Mutations in a minibinder against an ESAT-6-like protein

The target is an ESAT-6-like protein from Bacillota.
Target sequence: MEGILKVTPEELQATAGDFSGKGNTIKGLMDQMMGIVKNLSGSWQGEASATYLRKFQGLQADIDKMNRMIQEHSQDLNTMAEQYKQAENLNMEQGQGLTDSVIS
Starting binder sequence: SLEELEKEKARFGIAMVSFAVLLARKILELLKEAGADEKIIKELKEILKKIEKTRREVNEIVRERRRERRRRQ

The two are predicted to dock like this:
Amino acid sequence: MEGILKVTPEELQATAGDFSGKGNTIKGLMDQMMGIVKNLSGSWQGEASATYLRKFQGLQADIDKMNRMIQEHSQDLNTMAEQYKQAENLNMEQGQGLTDSVIS
Amino acid sequence: SLEELEKEKARFGIAMVSFAVLLARKILELLKEAGADEKIIKELKEILKKIEKTRREVNEIVRERRRERRRRQ
């Protein structure tokens, strides 16, 4: 049976941070691969080398887009978690205010 | 709901790191076609193993969070 346990905003933010960190780790590793390619490309000659360089440049752009999407997604989730906290706090304050204002 | 957000985040995260593995494999494939020597290919394979390990760690983050929720009362 699937657990029907509530996710907390803090838990969601922690997971988003972990995901952003792993995204940065992947980007760094892929940059290492592309650095090796760049060093090798200095020894390539002829028209065939230009074709491979264009293909690797396209892959670098895709890597950069991927990392931006990962980081933006993580930021969006953090923002949503904060908005949820604010809505929950407002509901509690309205309940407490109503109770406190009934004085006799 | 936050449960729906967590599911969407997990799905997106897994998809993006899976895409990263595909891109890294493409880099290796193209370099093999370009005739890189065996020493360089071995070095790239070691980096690819680390990327694949990081992909598995992303999956484990999701599973570990769900295990922690089940342990709460």
All structures here are computer models, and all outcomes are predictions from scoring those modelled interfaces, not measurements.

Q: Take the starting design as the baseline, meaning the best design so far. What happens in a mutant with leucine in place of Ala34 on the binder's first helix, and valine in place of Glu43, phenylalanine in place of Ile51 and tryptophan in place of Arg69 on its second?

A: It underperforms in silico by a wide margin, so the baseline stays. Ile51 rests on the target's Leu29, and phenylalanine spreads further, to Ile26, Met30 and Met33. Leu34 adds Phe56, Val43 nearly loses Ile36, and Trp69 gives up a salt bridge with Glu11. The large ring at 51 may crowd its surroundings, though four mutations arrive together.

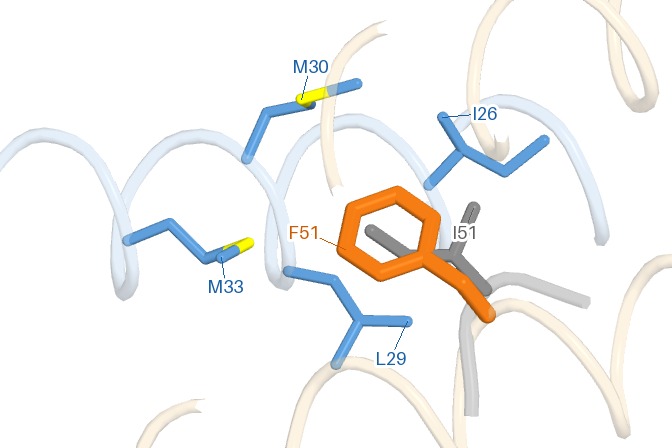
Phenylalanine in place of Ile51, with the old side chain gray, the new one orange and the target's Ile26, Leu29, Met30 and Met33 blue. In every panel, a dashed line is a polar contact in that particular model; the discussion ignores those that don't recur across predictions.

Q: What if phenylalanine takes the place of Leu5 and leucine that of Glu6, both near the start of helix 1, with valine in place of Ile51 on helix 2?

A: This mutant outperforms the baseline in silico, and all three mutations carry forward. Glu6 meets only the target's Val7, whereas Leu6 reaches Val7, Glu11, Leu12 and Thr15. Phe5 trades Leu12 for Asp76 and Leu77 while keeping Met80, and Val51 keeps Leu29. A greasy side chain probably suits the mostly nonpolar surroundings of position 6 better than a charged one, but the three changes are not separated.

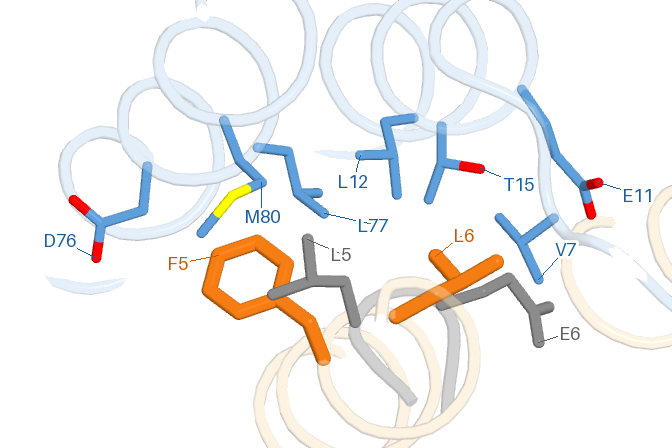
Leucine in place of Glu6 and phenylalanine in place of Leu5, with the target's Val7, Glu11, Leu12, Thr15, Asp76, Leu77 and Met80.

Q: On that new baseline, what do four helix 1 mutations do together: glycine in place of Ala10, alanine in place of Gly13, alanine in place of Val17 and lysine in place of Ala34?

A: The modelled interaction gets stronger again, and this mutant becomes the baseline. Lys34 keeps the target's Trp44 and Tyr52 and adds a hydrogen bond to Ser49. Ala13 now rests on Phe19, Gly10 grazes that residue much as Ala10 does, and Ala17 nearly lets go of Ile26. Lysine's long, polar-tipped chain may help by reaching the serine, though its share of the gain is unknown.

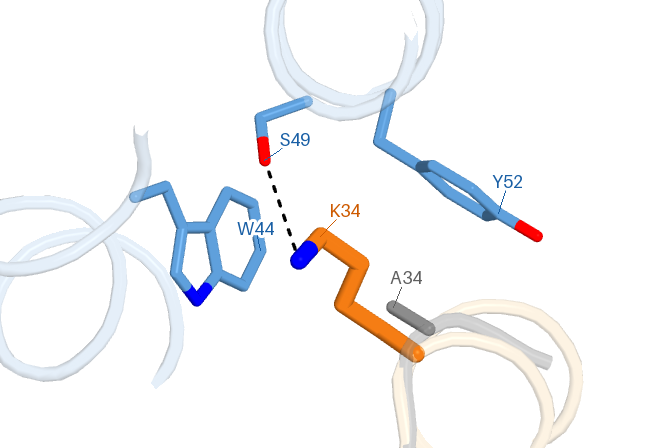
Lysine in place of Ala34, with the target's Trp44, Ser49 and Tyr52.

Q: How does the design respond to methionine in place of Ile27 and histidine in place of Leu31, both on helix 1, plus glutamate in place of Lys50 on helix 2?

A: The modelled interaction gets much weaker, and the baseline is kept. Leu31 nestles among the target's Val37, Leu40, Trp44 and Phe56, while His31 holds only the first two. Met27 exchanges Met34 for Met30 and Phe56, and Glu50 still meets Leu29. Histidine's polarity is a likely misfit among such greasy neighbours, although the other two mutations may contribute.

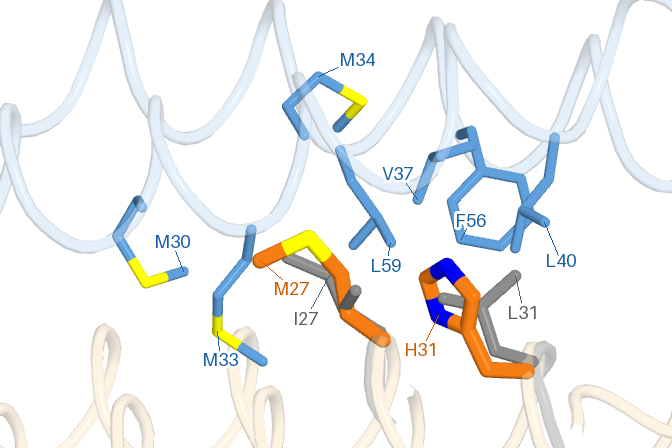
Methionine in place of Ile27 and histidine in place of Leu31, with the target's Met30, Met33, Met34, Val37, Leu40, Phe56 and Leu59.

Q: And a mutant with three helix 1 changes: phenylalanine in place of Leu6, isoleucine in place of Leu30 and tyrosine in place of Leu31?

A: It falls far short of the baseline in silico, which therefore stands. Phe6 loses the target's Val7 and Glu11 and gains Phe19. Ile30 loses Lys55, and Tyr31 keeps all four of leucine's partners. Elsewhere, Lys34 loses its hydrogen bond to Ser49. Tyrosine's hydroxyl may sit poorly in the greasy setting around position 31, but the mutant does not isolate it.

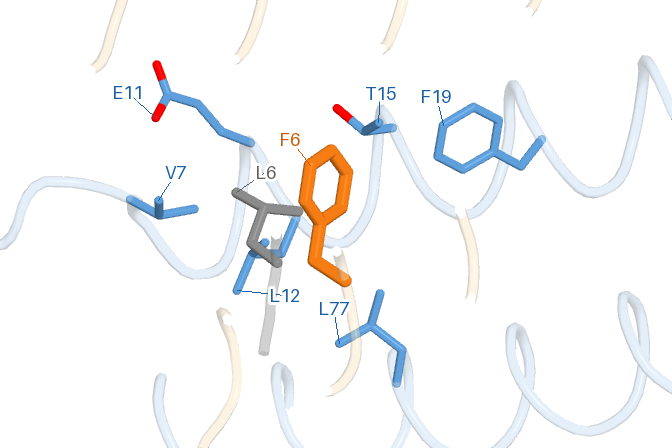
Phenylalanine in place of Leu6, with the target's Val7, Glu11, Leu12, Thr15, Phe19 and Leu77.

Q: What follows from methionine in place of Leu23 and asparagine in place of Ala24, midway along helix 1, with histidine in place of Arg69 and glutamate in place of Gln73 near the binder's end?

A: This mutant underperforms heavily in silico, leaving the baseline unchanged. Met23 keeps the target's Met30, Asp62 and Ile63 and adds Leu59. Asn24 still meets Met33, His69 swaps its salt bridge with Glu11 for contact with Lys6, and Glu73 also settles against Lys6. Placing a polar asparagine against methionine may be one cost among several.

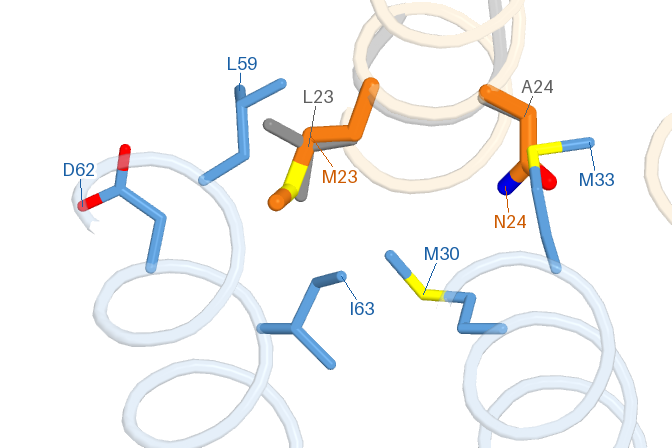
Methionine in place of Leu23 and asparagine in place of Ala24, with the target's Met30, Met33, Leu59, Asp62 and Ile63.

Q: Suppose glutamate replaces Leu2, alanine replaces Gly10 and phenylalanine replaces Leu23 on helix 1, while methionine replaces Lys50 on helix 2. What then?

A: The modelled interaction weakens greatly, so none of these mutations is kept. Leu2 touches the target's Val7, Leu12, Met80 and Tyr84; Glu2 retains only Leu12. Phe23 loses Asp62 but gains Met34, Phe56 and Leu59, Ala10 now meets Phe19, and Met50 keeps Leu29. A charge at position 2 probably suits this largely nonpolar spot badly. The whole binder also shifts, which blurs the comparison.

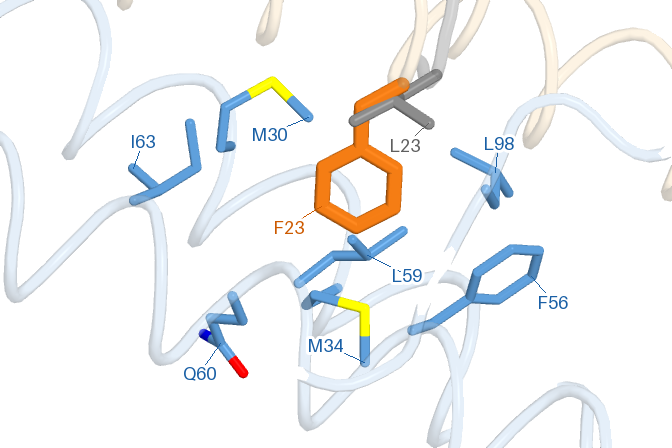
Phenylalanine in place of Leu23, with the target's Met30, Met34, Phe56, Leu59, Gln60, Ile63 and Leu98.

Q: What about threonine in place of Ala17 with phenylalanine in place of both Leu23 and Leu30, all on helix 1?

A: It does worse than the baseline in silico, and the baseline remains. Thr17 gains the target's Ile26. Phe23 gives up Asp62 for Met34, Phe56, Leu59 and Gln60, and Phe30 trades Lys55 for Trp44. These contacts look at least as broad as before, so they do not explain the loss.

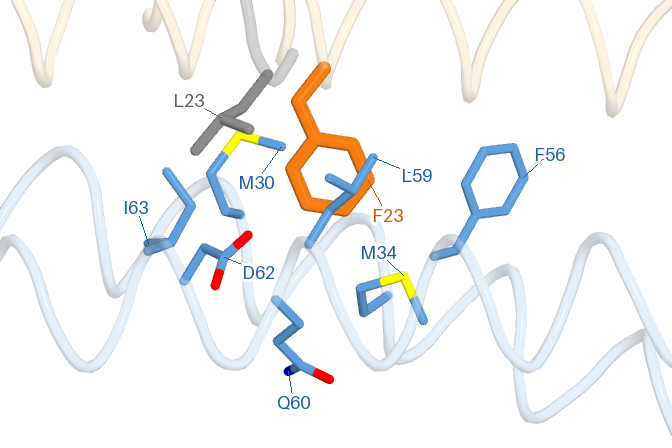
Phenylalanine in place of Leu23, with the target's Met30, Met34, Phe56, Leu59, Gln60, Asp62 and Ile63.

Q: What if valine takes the place of Leu23 and arginine that of Ala24 on helix 1, with valine in place of Glu43 on helix 2?

A: The mutant ranks far below the baseline, which holds. In the baseline, Leu23 touches the target's Met30, Asp62 and Ile63, Ala24 touches Met33, and Glu43 touches Ile36. The model cannot place the mutant with confidence, so its new contacts cannot be read. A long, charged arginine where a small alanine faces methionine is a plausible source of trouble, but not a proven one.

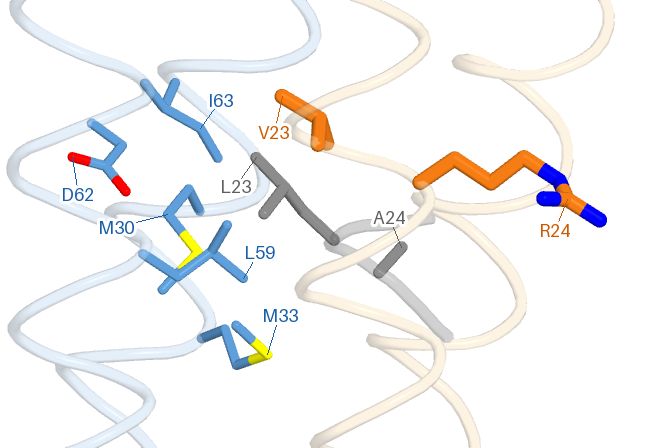
Valine in place of Leu23 and arginine in place of Ala24, with the target's Met30, Met33, Leu59, Asp62 and Ile63.

Q: Do larger rings help here: tyrosine in place of Ala13 and tryptophan in place of Met16 on helix 1, with histidine in place of Ile61 on helix 2?

A: The mutant roughly matches the baseline in silico, which is not replaced. Tyr13 keeps the target's Phe19, adds Lys22 and Ile70, and hydrogen-bonds to Asp18. Trp16 keeps Ile70, gains Lys22, Gly23, Ile26 and Met66, and hydrogen-bonds to Met66's backbone. His61, however, loses Phe19 and Lys22, and the binder's Glu57 loses its salt bridge with Lys22. Gains and losses may simply offset each other.

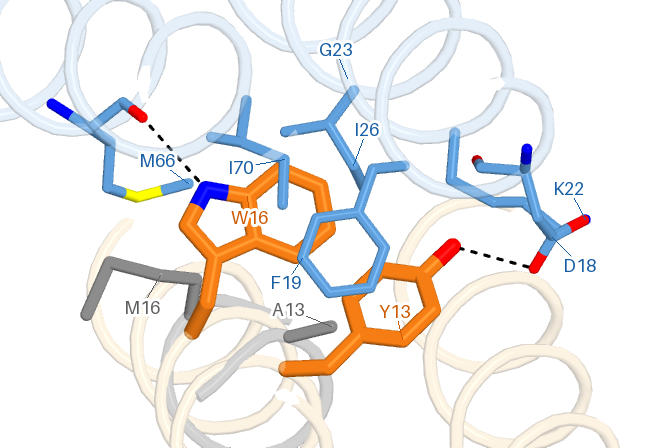
Tryptophan in place of Met16 and tyrosine in place of Ala13, with the target's Asp18, Phe19, Lys22, Gly23, Ile26, Met66 and Ile70.

Q: How does the baseline compare with a mutant carrying methionine in place of Leu2, histidine in place of Leu6 and, on helix 2, methionine in place of Val62?

A: The two come out about level in silico, and the baseline stays. Met2 exchanges the target's Met80 for Thr8 and Pro9. His6 keeps all of leucine's partners and adds a hydrogen bond to Thr15, while Met62 keeps Phe19. That hydrogen bond may make up for histidine's greater polarity.

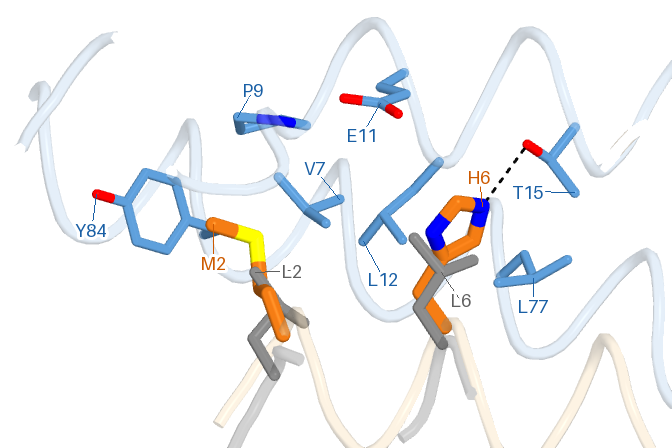
Histidine in place of Leu6 and methionine in place of Leu2, with the target's Val7, Pro9, Glu11, Leu12, Thr15, Leu77 and Tyr84.

Q: What becomes of the interface with tyrosine in place of Lys9 and asparagine in place of Leu23 on helix 1, and asparagine in place of Arg65 on helix 2?

A: The modelled interaction gets weaker, and the baseline is retained. Tyr9 hydrogen-bonds to the backbone of the target's Ile70 and Ser74 but loses the salt bridge with Asp76. Asn65 keeps its hydrogen bond to Thr15 yet loses the salt bridge with Asp18, and Asn23 is left with Leu59 alone. Replacing two positive side chains that face acidic residues with neutral ones may account for part of the drop.

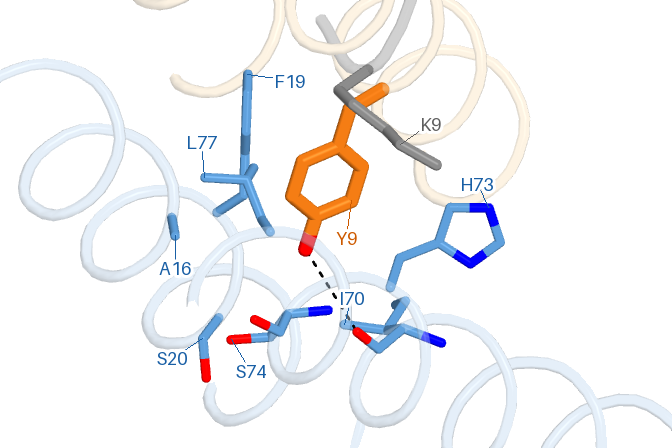
Tyrosine in place of Lys9, with the target's Ala16, Phe19, Ser20, Ile70, His73, Ser74 and Leu77.

Q: What does trimming do: valine in place of Leu2 on helix 1, glycine in place of Ala36 in the loop between the helices, and valine in place of Ile61 on helix 2?

A: Little changes in silico, and the baseline is carried on. Val2 keeps the target's Val7 and Leu12 but loses Met80 and Tyr84. Val61 loses only Lys22, and Gly36 replaces an alanine that merely grazes Leu40. Both valines stay nonpolar, which may be why the shorter chains are tolerated.

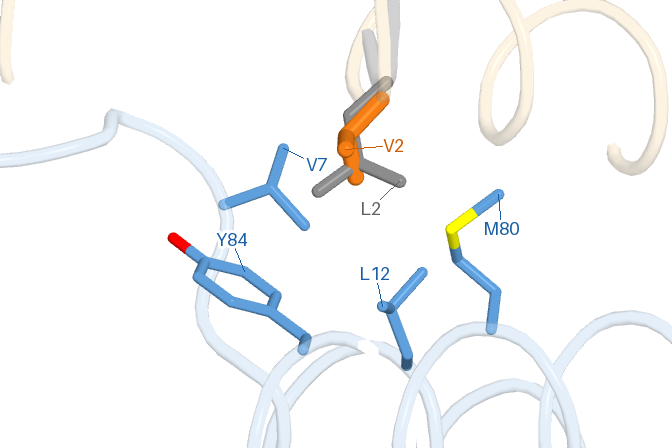
Valine in place of Leu2, with the target's Val7, Leu12, Met80 and Tyr84.

Q: What is the effect of threonine in place of Phe12 and isoleucine in place of Leu30 on helix 1, with tryptophan in place of Leu44 and tyrosine in place of Arg72 on helix 2?

A: This mutant underperforms by a wide margin in silico, and the baseline persists. Thr12 exchanges the target's Met69 and His73 for Ile70, and Ile30 keeps only Tyr52. Trp44 adds Val37 and Phe56. Tyr72 loses both a salt bridge with Glu11 and a hydrogen bond to Lys6's backbone, and an uncharged side chain cannot replace that salt bridge. The binder also shifts, so the cause stays uncertain.

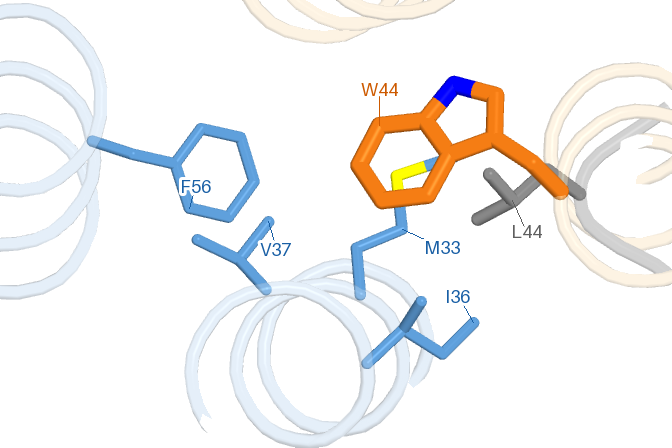
Tryptophan in place of Leu44, with the target's Met33, Ile36, Val37 and Phe56.

Q: Next, glutamine replaces Ala13 on helix 1, while methionine replaces Leu44, leucine replaces Val62 and glutamine replaces Arg69 on helix 2. How does this mutant fare?

A: It ranks far below the baseline, which stays in place. Gln13 keeps the target's Phe19 and hydrogen-bonds to that residue's backbone and to His73. Met44 and Leu62 keep their predecessors' contacts, whereas Gln69 loses Glu11 and only grazes Val7. The contacts do not account for so large a drop.

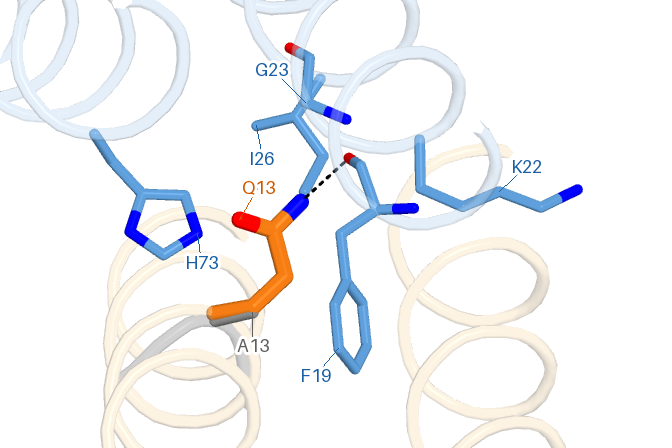
Glutamine in place of Ala13, with the target's Phe19, Lys22, Gly23, Ile26 and His73.

Q: What if helix 1 takes methionine in place of Leu2, phenylalanine in place of Ala24, leucine in place of Ile27 and methionine in place of Lys34?

A: The modelled interaction gets weaker, so the baseline is unchanged. Phe24 keeps the target's Met33 and adds Ile26, Leu29, Met30 and Ile63. Leu27 trades Met34 for Met30, Phe56 and Leu59, and Met2 loses Tyr84. Met34 gains Phe56 but loses Ser49, and its nonpolar chain cannot restore lysine's hydrogen bond there. That may matter more than the added greasy contact.

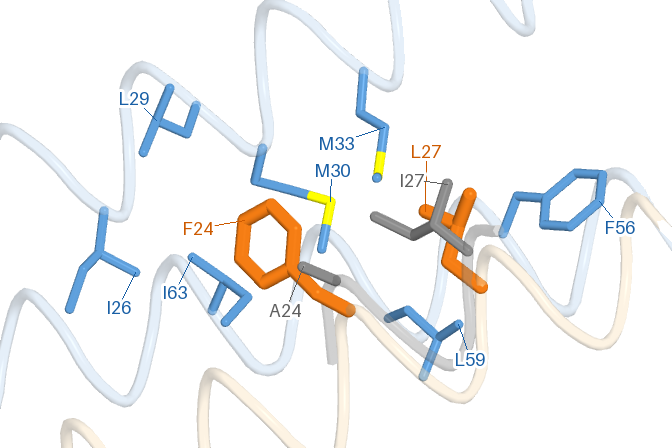
Leucine in place of Ile27 and phenylalanine in place of Ala24, with the target's Ile26, Leu29, Met30, Met33, Phe56, Leu59 and Ile63.

Q: And tyrosine in place of Phe5, valine in place of Ala13 and methionine in place of Ala24 on helix 1, with glutamine in place of Arg72 on helix 2?

A: It is far weaker than the baseline in silico, and nothing carries over. Tyr5 keeps the target's Leu77 and Met80 but loses Asp76. Val13 adds Ile70, and Met24 adds Leu29 and Met30. Gln72 loses the salt bridge with Glu11 and the hydrogen bond to Lys6's backbone. Neutral glutamine cannot replace that charge pairing, a probable but unisolated cost.

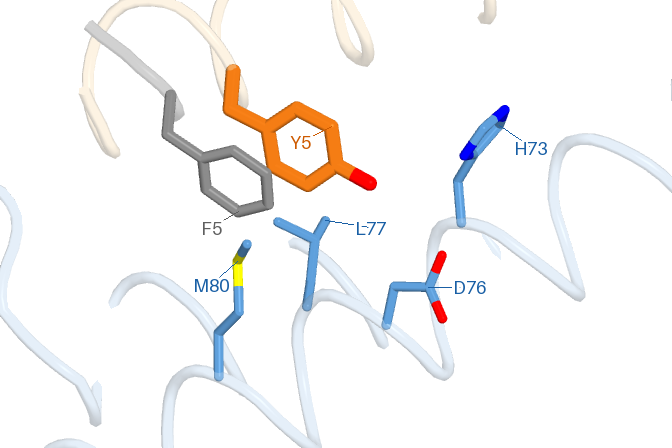
Tyrosine in place of Phe5, with the target's His73, Asp76, Leu77 and Met80.

Q: What happens with methionine in place of Leu2, alanine in place of Leu6 and glutamine in place of Lys34 on helix 1, plus tyrosine in place of Arg65 on helix 2?

A: The mutant underperforms in silico, and the baseline stays. Ala6 only grazes the target's Leu12 and Leu77, Gln34 loses Ser49, and Tyr65 swaps Ala14, Thr15 and Asp18 for Val7. Met2 trades Met80 for Thr8 and Pro9. Alanine is probably too short to fill leucine's place, although the losses at 34 and 65 could matter just as much.

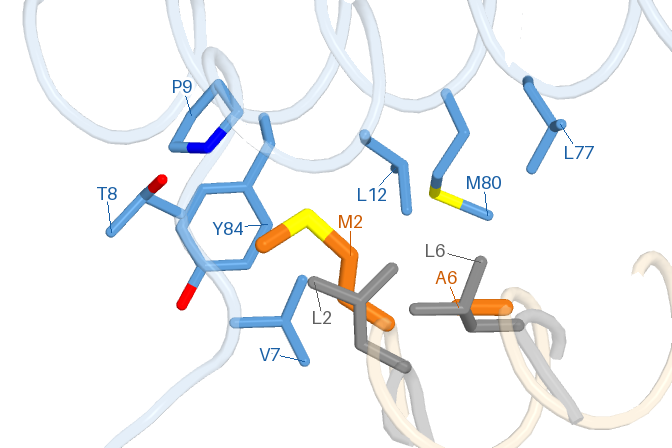
Methionine in place of Leu2 and alanine in place of Leu6, with the target's Val7, Thr8, Pro9, Leu12, Leu77, Met80 and Tyr84.

Q: How does the design take glutamine in place of Phe12 on helix 1, with tryptophan in place of Thr54 and valine in place of Arg69 on helix 2?

A: It stays about level with the baseline in silico, without displacing it. Trp54 keeps the target's Lys22 and Ile26, adds Thr25 and hydrogen-bonds to Lys22's backbone. Gln12 only grazes His73, and Val69 loses the salt bridge with Glu11. The larger tryptophan surface may compensate for those losses.

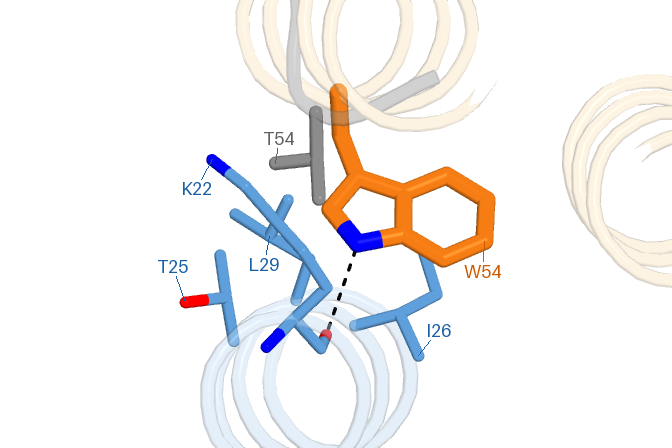
Tryptophan in place of Thr54, with the target's Lys22, Thr25, Ile26 and Leu29.

Q: Which design is best overall?

A: It is the baseline that has stood since lysine replaced Ala34. It differs from the start by Phe5, Leu6, Gly10, Ala13, Ala17, Lys34 and Val51, and is predicted to be far better than the starting design.
Final binder sequence: SLEEFLKEKGRFAIAMASFAVLLARKILELLKEKGADEKIIKELKEILKKVEKTRREVNEIVRERRRERRRRQ

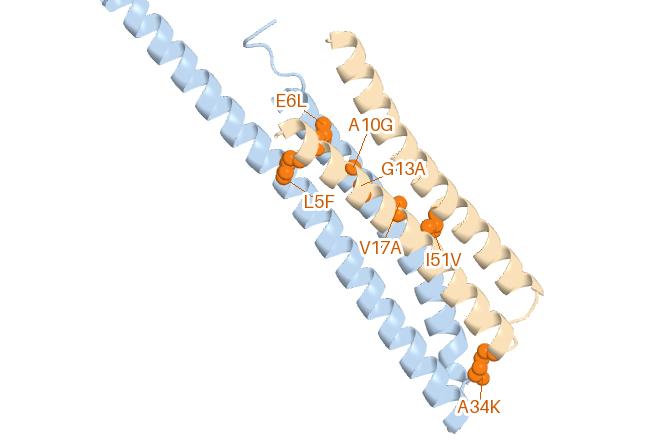
The whole final complex, with the target pale blue, the binder pale orange and the side chains that differ from the start shown as orange spheres.

Q: What does this target want from a binder?

A: The predictions favor a greasy face on helix 1, with Phe5, Leu6, Leu23, Ile27, Leu30 and Leu31 against the target's nonpolar side chains. Position 2 tolerates leucine, methionine or valine, but glutamate appears only in a much weaker mutant. Position 6 favors leucine over glutamate and may accept histidine. At 31, histidine and tyrosine both feature in large losses, so leucine looks safest. Position 24 is best left as alanine, since every larger replacement belongs to a losing mutant. On helix 2, valine at 51 looks safer than phenylalanine.

Charge matters around this greasy face. The predictions favor positive side chains at 9, 65 and 72, opposite the target's Asp76, Asp18 and Glu11, and lysine at 34, beside Ser49. Position 69 is less clear: three replacements for arginine accompany large losses, yet valine appears in a mutant that holds level. Extra contact alone is a poor guide, because several mutants gain it and still rank lower. Since mutations were always combined, each of these preferences is a lead to test singly.